The target is a formamidopyrimidine-DNA glycosylase catalytic domain-containing protein from Streptosporangiaceae.

Target sequence: MPEGHLVHRYADEQHEALAGRVVRATSPQGRFDAGPYDGRVVEGVEALGKHLLYWVEDAPPIHVHLGMQGLFLRYDDPAAGPRKGTRLRPATGDAAFDLIAPARCEPMDERAMAALRAATGPDPLRRDGDRGEAVRRLLATRVPVGATYACPADQHLQAI

Starting minibinder sequence: QSYLAQLREIFERYRNYFEYYAYYDPDFEVDEDFLEFLEDMYDEMEGTDFGEEFRDFIRRFLQ

The predicted pose of the binder on its target:
Amino acid sequence: MPEGHLVHRYADEQHEALAGRVVRATSPQGRFDAGPYDGRVVEGVEALGKHLLYWVEDAPPIHVHLGMQGLFLRYDDPAAGPRKGTRLRPATGDAAFDLIAPARCEPMDERAMAALRAATGPDPLRRDGDRGEAVRRLLATRVPVGATYACPADQHLQAI
Amino acid sequence: QSYLAQLREIFERYRNYFEYYAYYDPDFEVDEDFLEFLEDMYDEMEGTDFGEEFRDFIRRFLQ
Repeated sequence: MPEGHLVHRYADEQHEALAGRVVRATSPQGRFDAGPYDGRVVEGVEALGKHLLYWVEDAPPIHVHLGMQGLFLRYDDPAAGPRKGTRLRPATGDAAFDLIAPARCEPMDERAMAALRAATGPDPLRRDGDRGEAVRRLLATRVPVGATYACPADQHLQAI
Repeated sequence: QSYLAQLREIFERYRNYFEYYAYYDPDFEVDEDFLEFLEDMYDEMEGTDFGEEFRDFIRRFLQ
């Protein structure tokens, strides 16, 4: 099960690759409506606890929760992949990230954002003031979401 | 990070987790998308140095 620090690593990696860039956004398996995001600028990719948020111009943020079995595969050549079982694939000319088997992948609305804020609070694993500032701005300005999530940390499985 | 290195990291992250929960949690379910990923990996890892351990792990879930 992905720990919060793994989710932060995914967010850092994808922020570095995607932020400020126009992306191709697809859902190869068809289980996410990527159309509203395709051809738009990703403004940032952030972790909030075990949640991953894609901030996209002129579109609702995308909320991802990996759950017990969710993962990303990175392709440094976007012509590689996608896997047909991929839920969401944001890609530039330099990289693509295939999201596989997430527990949640959905647009954020007002209710889901409020639920996320209430359940996560400040993330003790963040090491970066820009990310903390982004969360504070989010909580101060708007954009609730309707997602429900579970928050167990299961530390005994991460000995490896 | 090479693609194979990513696959090894994923295998190590989830191997001990799944073995533990499959043993101790009778309600444990493997997500269908994750099973499809494992089936793809099973085919891709044939003949690689770490791949036989990985394929042995996957085989328990492809029943």

All structures here are computed rather than measured, as is every judgment that a mutation strengthens, weakens or maintains binding.

## Variant 1

Q: Binder Glu9 forms a salt bridge with target Arg9, while binder Glu12 has no steady contact. Binder Tyr17 lies against target Met1, Met68 and Leu157, and the backbone of binder Asp31 hydrogen-bonds to target Gln69. What does E9D/E12L/Y17L/D31S do?

A: Predicted binding is about unchanged, so the starting design remains the parent, the best design so far. The salt bridge disappears, Leu17 touches only target Met68, and Ser31 adds a hydrogen bond to target Gln69. The losses may be minor or offset by that gain.

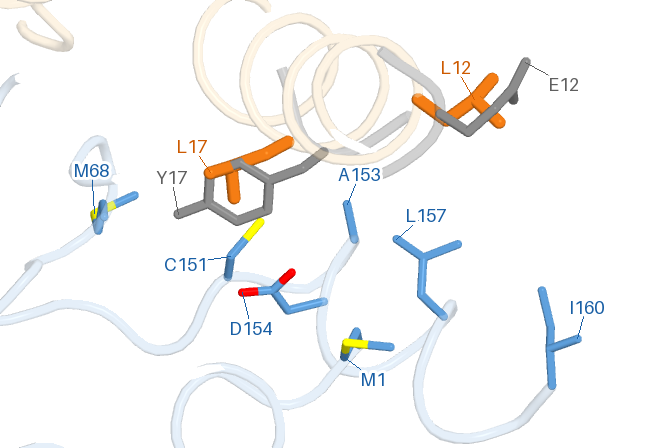
Y17L and E12L, with old side chains gray, new ones orange, and target residues including Met1, Met68 and Leu157 blue. The close-ups each come from a single predicted structure, whose polar contacts are dashed; the description keeps to bonds found in a majority of the models.

## Variant 2

Q: Binder Leu7 and Val30 graze target Leu73 and Gln69, respectively, while binder Glu9 and Glu44 pair with target Arg9 and Arg83. How does L7Y/E9P/V30I/E44I fare?

A: Predicted binding is far weaker. Tyr7 rests on target Leu73, but both salt bridges vanish, and binder Tyr3 and Gln6 lose target Tyr75 and Arg74. Proline may distort the first helix, which would explain the losses nearby.

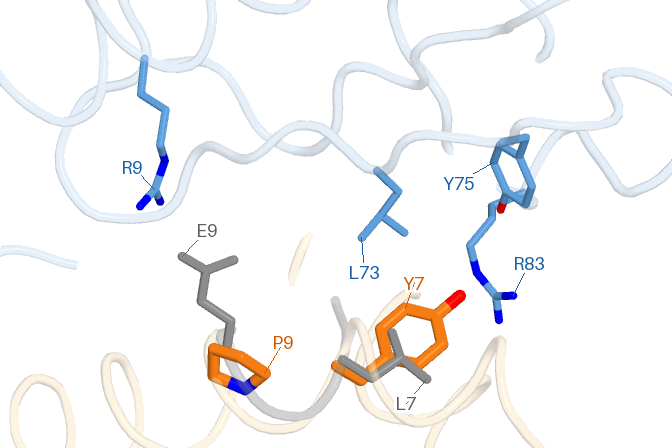
L7Y and E9P with target Arg9, Leu73, Tyr75 and Arg83.

## Variant 3

Q: Phe34, in the binder's second helix, contacts target Gln69, Leu71 and Ala101. Asp49, in a binder loop, has no steady partner on the target. What follows from F34L/D49P?

A: Predicted binding is improved, and this becomes the parent. Leu34 touches only target Gln69, but binder Arg13, Tyr14 and Asp40 gain hydrogen bonds to the target backbone at Gly70, Gln69 and Lys84. The smaller leucine may let the helices settle better, or Pro49 may stiffen its loop.

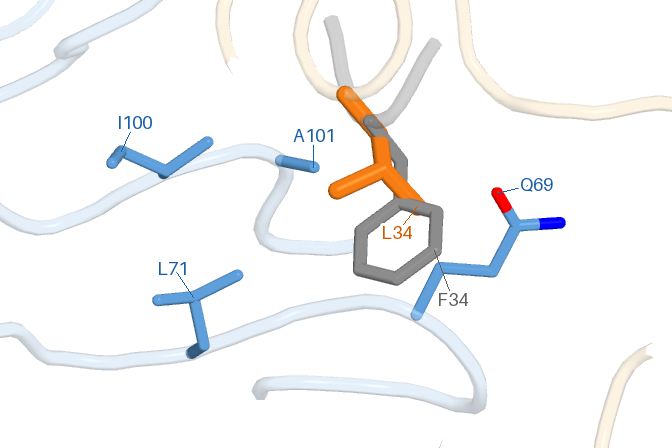
F34L with target Gln69, Leu71, Ile100 and Ala101.

## Variant 4

Q: Binder Tyr3 rests on target Leu73 and Tyr75, and binder Phe37 sits among target Leu71, Leu73, Arg83 and Ile100. What is the effect of Y3R/F37V?

A: The pair is predicted to be severely damaging. Arg3 only brushes target Tyr75, and Val37 no longer reaches target Leu71. Removing both rings probably leaves this largely hydrophobic surface poorly covered.

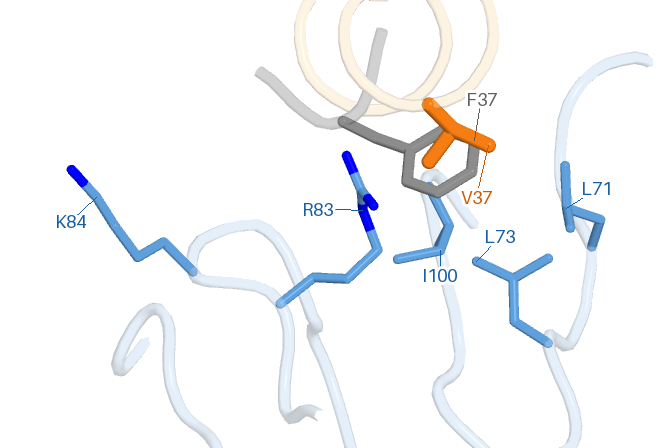
F37V with target Leu71, Leu73, Arg83 and Ile100.

## Variant 5

Q: Binder Tyr17 contacts target Met68 and Gln69, and binder Phe37 covers the target's Leu71/Leu73 patch. Binder Glu36 leans on target Lys84, and binder Glu44 pairs with target Arg83. How does Y17N/E36K/F37I/E44D compare?

A: Predicted binding is greatly reduced. Asp44 keeps the salt bridge and Asn17 hydrogen-bonds to target Glu3, but Ile37 misses both leucines and Lys36 has no steady contact. Poorer packing and a positive charge near target Lys84 are plausible causes.

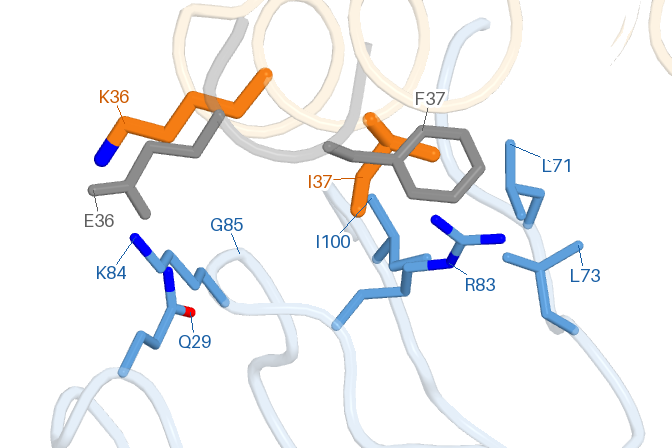
F37I and E36K with target Leu71, Leu73, Arg83 and Lys84.

## Variant 6

Q: Binder Tyr17 meets target Met68 and Gln69, while binder Phe37 meets target Leu71, Leu73, Arg83 and Ile100. What happens with Y17E/F37S?

A: It is predicted to impair binding severely. The binder cannot be placed reliably, so its new contacts are unknown. Small, polar serine is probably a poor match for the leucines, though Glu17 may also contribute.

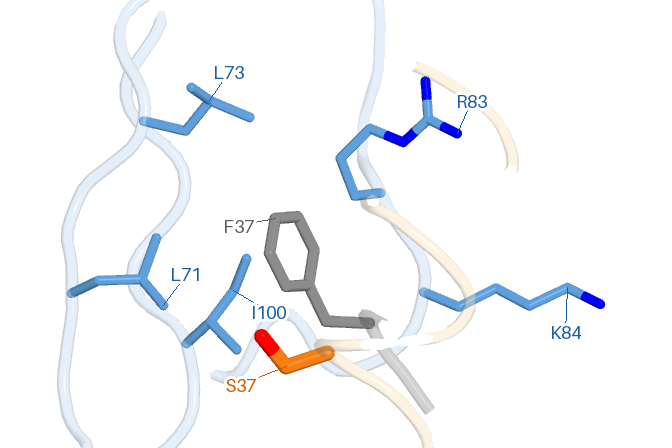
F37S overlaid on the parent's pose, with target Leu71, Leu73 and Ile100.

## Variant 7

Q: Binder Gln1 skims target Arg9 and Glu13, and binder Met41 lies against target Arg83. What does Q1M/M41I do?

A: The pair is predicted to be tolerated, with no clear gain, and the parent stays. Met1 remains peripheral, and Ile41 still contacts target Arg83, suggesting that either nonpolar side chain serves at position 41.

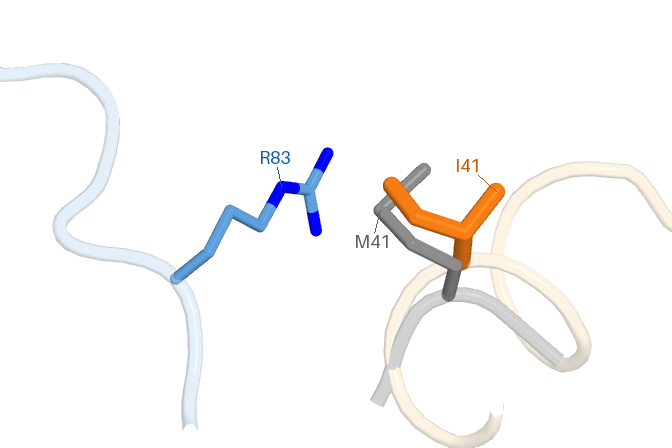
M41I with target Arg83.

## Variant 8

Q: Binder Gln1 lightly touches target Arg9 and Glu13, and binder Glu9 pairs with that arginine. How does Q1F/E9D fare?

A: Predicted binding is weaker. Phe1 finds target Arg74, while the shorter Asp9 loses the salt bridge. Since E9D was part of the neutral first variant, the cost may come from Phe1 or depend on the surrounding mutations.

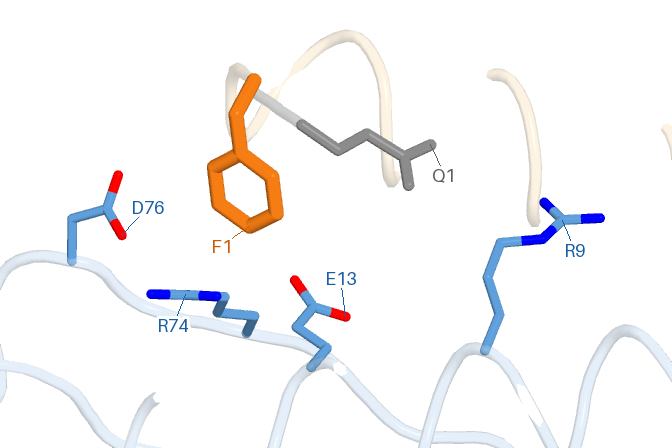
Q1F with target Arg9, Glu13, Arg74 and Asp76.

## Variant 9

Q: Binder Tyr14 contacts target Gln69 and Leu71, and binder Tyr17 contacts target Met68 and Gln69. Binder Leu35 has no steady contact, while binder Met41 touches target Arg83. What comes of Y14H/Y17M/L35K/M41I?

A: The set is predicted to boost binding and is carried forward. His14 preserves tyrosine's packing and its hydrogen bond to the target Gln69 backbone. Met17 and Ile41 keep the same neighbors, Lys35 stays off the target, and binder Tyr3 and Arg13 regain target Arg83 and Leu6. Slimmer residues at 14 and 17 may fit better, but no mutation is isolated.

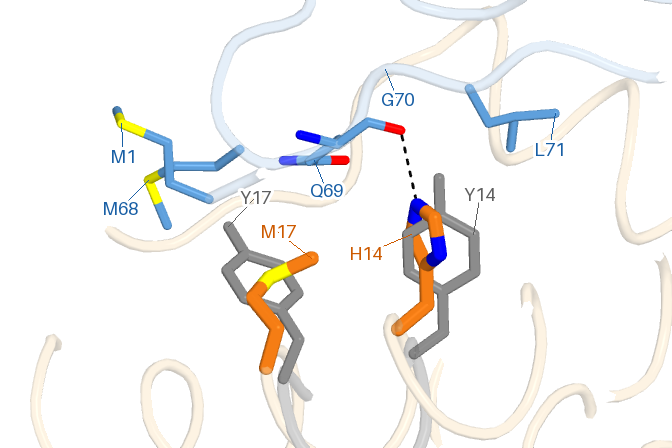
Y14H and Y17M with target Met68, Gln69, Gly70 and Leu71.

## Variant 10

Q: Binder Tyr3 lies on target Leu73 and Tyr75 and hydrogen-bonds to target Arg83. Ile58, in the binder's third helix, is outside the interface. What is the effect of Y3L/I58L?

A: Predicted binding is reduced. Leu3 merely grazes target Leu73 and Arg83, and binder Leu7 loses target Leu73. Leucine's lack of a ring and hydroxyl is the likely cause, although Leu58 could affect the fold.

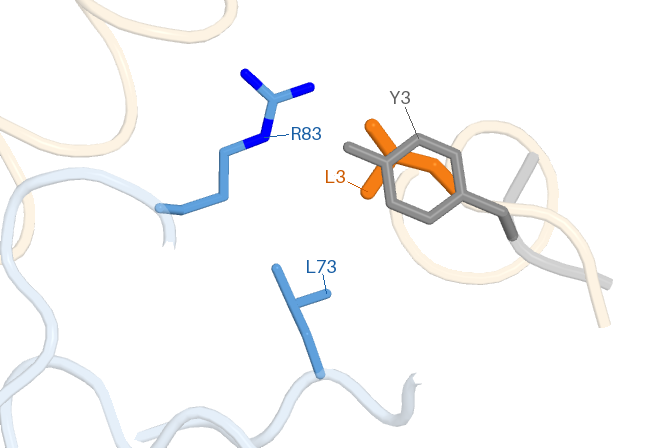
Y3L with target Leu73 and Arg83, the parent overlaid on the variant's pose.

## Variant 11

Q: Binder Leu7, Ile10 and Phe37 share the target's Leu71/Leu73 patch, and binder Glu9 pairs with target Arg9. How does L7F/E9Q/I10Y/F37E compare?

A: It is predicted to diminish binding sharply. The binder shifts, and Gln9 loses the salt bridge. Glu37 pairs with target Arg83 but leaves the leucines, while Phe7 and Tyr10 both touch target Leu71. The added bulk may displace binder His14, which loses target Gln69.

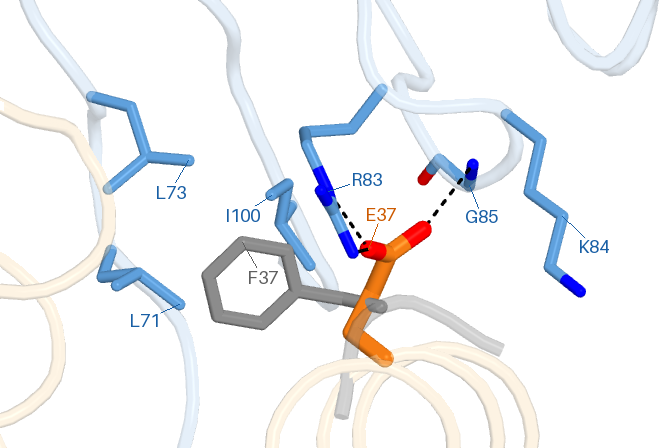
F37E with target Leu71, Leu73, Arg83 and Gly85.

## Variant 12

Q: Binder Tyr21 rests against target Met68, and Gly47, in the binder's second helix, has no steady contact. What does Y21M/G47R do?

A: The pair is predicted to be advantageous, giving a new parent. Met21 still touches target Met68, Arg47 stays off the target, and binder Phe18 loses target Gln69. These contacts do not explain the gain, though replacing glycine may stabilize the helix.

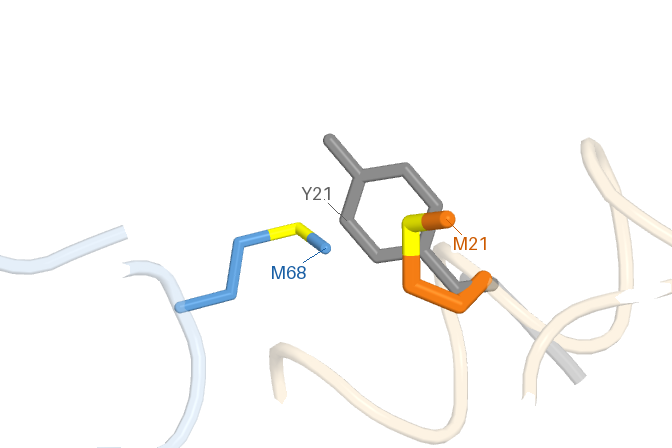
Y21M with target Met68.

## Variant 13

Q: Binder Tyr3 contacts target Leu73, Tyr75 and Arg83, and binder Phe37 contacts target Leu71, Leu73, Arg83 and Ile100. What follows from Y3L/F37L?

A: Predicted binding is much weaker. Leu3 makes only glancing contact, while Leu37 keeps all of phenylalanine's partners. The drop exceeds that for Y3L/I58L, suggesting that leucine at 37 reaches the same residues without filling the space as well.

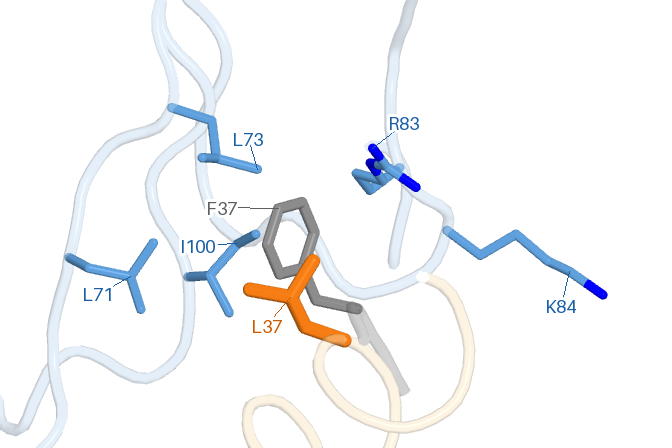
F37L with target Leu71, Leu73, Arg83 and Ile100.

## Variant 14

Q: Binder Arg13 touches target Leu6 and hydrogen-bonds to the target Gly70 backbone. Binder Asp31 meets target Gln69 and Ala101, while binder Leu34 and Ile41 touch target Gln69 and Arg83, respectively. How does R13I/D31G/L34V/I41T fare?

A: The set is predicted to be highly damaging. Val34 and Thr41 keep their partners, but Ile13 loses the hydrogen bond, and binder His14, Phe28 and Glu29 lose contacts with target Gln69. Arginine's reach may be missed, and Gly31 may loosen the loop.

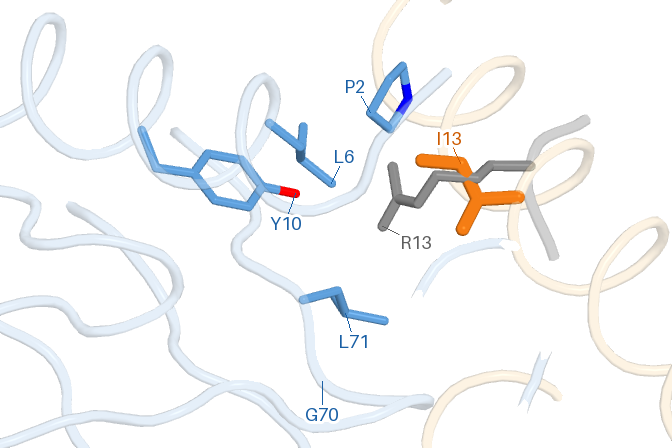
R13I with target Leu6, Tyr10 and Gly70.

## Variant 15

Q: Binder Met17 lies on target Met68 and Gln69. Binder Asp31 touches target Ala101 and hydrogen-bonds through its backbone to target Gln69. What happens with M17I/D31S?

A: Predicted binding is essentially unchanged, and the parent is retained. Ile17 contacts target Met68 and Ala153. Ser31 keeps the backbone bond, which probably needs no particular side chain.

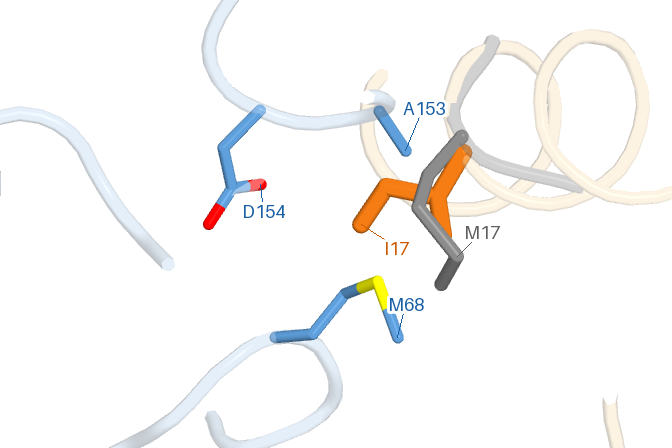
M17I with target Met68, Ala153 and Asp154, the parent overlaid on the variant's pose.

## Variant 16

Q: Binder Leu34 touches target Gln69, and binder Glu44 pairs with target Arg83. What is the effect of L34D/E44K?

A: Predicted binding is drastically reduced, and no reliable arrangement of the complex emerges. Asp34 may bury a charge, while Lys44 probably turns attraction to target Arg83 into repulsion.

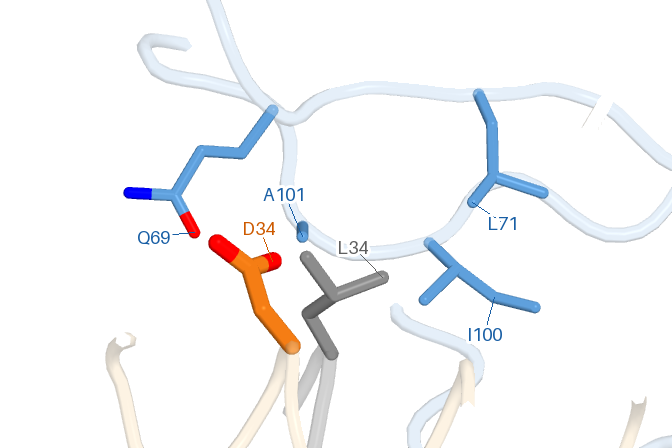
L34D overlaid on the parent's pose, with target Gln69, Leu71 and Ala101.

## Variant 17

Q: Binder Leu7, Ile10 and Phe37 cover the target's leucine patch. Binder Asp33 forms salt bridges with target Arg31 and Arg87 and hydrogen-bonds to target Gln29. What does L7I/I10V/D33Q/F37K do?

A: It is predicted to impair binding greatly, leaving the binder's position too uncertain to assign contacts. Gln33 cannot form salt bridges, and Lys37 would bring positive charge to a hydrophobic patch beside target Arg83. Either could contribute.

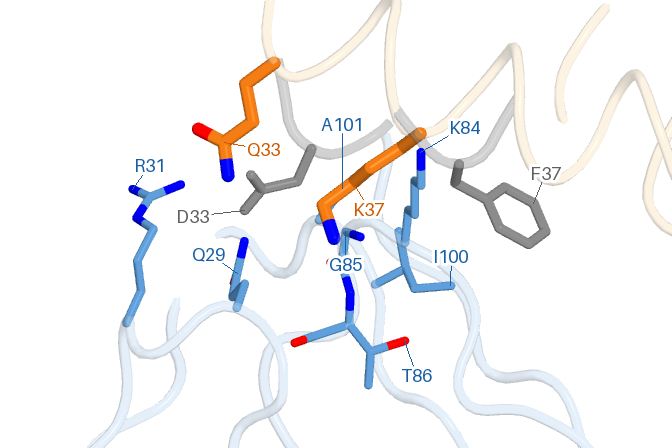
D33Q and F37K overlaid on the parent's pose, with target Gln29, Arg31 and Ile100.

## Variant 18

Q: Binder Tyr3 rests on target Leu73 and Tyr75 and hydrogen-bonds to target Arg83, which also pairs with binder Glu44. How does Y3W/E44Y compare?

A: Predicted binding is weaker. Trp3 preserves the packing but not the hydrogen bond, and Tyr44 makes no steady contact. Losing these polar links to target Arg83 is the likely cost.

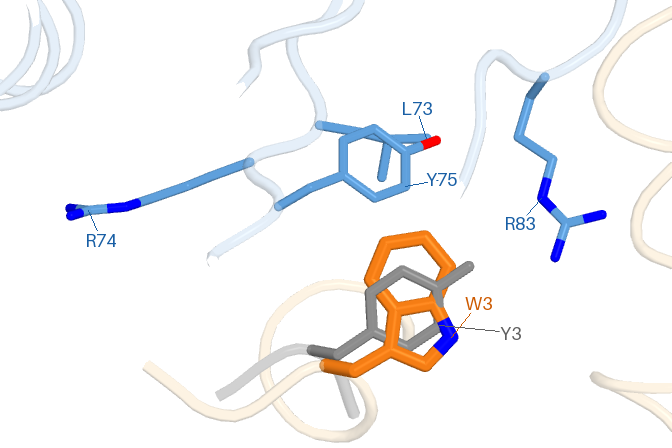
Y3W with target Leu73, Arg74, Tyr75 and Arg83.

## Variant 19

Q: Binder Tyr3 contacts target Leu73, Tyr75 and Arg83. Binder His14 sits against target Gln69 and Leu71, hydrogen-bonding to the former's backbone. What comes of Y3E/H14Q?

A: The pair is predicted to diminish binding severely. Glu3 bonds to target Tyr75 and Arg83 but loses target Leu73, and Gln14 only skims target Glu3 and Leu6. The new polar contacts apparently cannot replace what the rings provided.

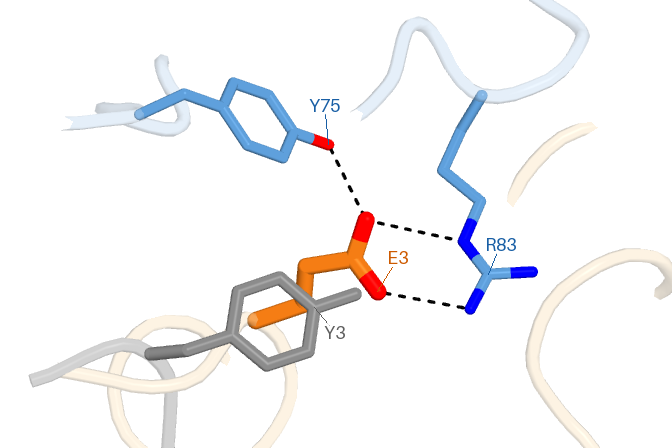
Y3E with target Tyr75 and Arg83, the parent overlaid on the variant's pose.

## What this target wants from a binder

The best design overall is variant 12, which combines F34L/D49P, Y14H/Y17M/L35K/M41I and Y21M/G47R. Its predicted binding is far stronger than the starting design's, and its interface is modelled with confidence.

Final sequence: QSYLAQLREIFERHRNMFEYMAYYDPDFEVDEDLKEFLEDIYDEMERTPFGEEFRDFIRRFLQ

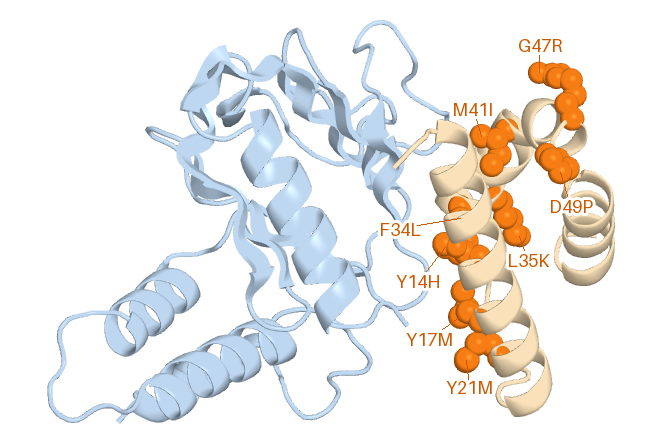
The final complex, with the target pale blue, the binder pale orange, and side chains that differ from the start as orange spheres.

The predictions favor hydrophobic cover for target Leu71, Leu73, Tyr75 and Ile100, supplied by binder Tyr3, Leu7, Ile10 and Phe37. Every variant replacing Tyr3 or Phe37 has weaker predicted binding, although each carries other mutations too. Beside this patch, they favor acidic residues: binder Asp33 facing target Arg31 and Arg87, and binder Asp40 and Glu44 facing target Arg83.

Around the target loop from Met68 to Gly70, the favored design uses binder Arg13 and His14 to hydrogen-bond to the backbone, with medium-sized nonpolar side chains at binder positions 17, 21 and 34. Isoleucine at 17, serine at 31 and either methionine or isoleucine at 41 appear acceptable.

The predictions argue against small or charged replacements for binder Phe37, positive charge near target Arg83 and Lys84, aspartate at binder position 34, proline within the first helix, and possibly glycine in the binder's contacting loop.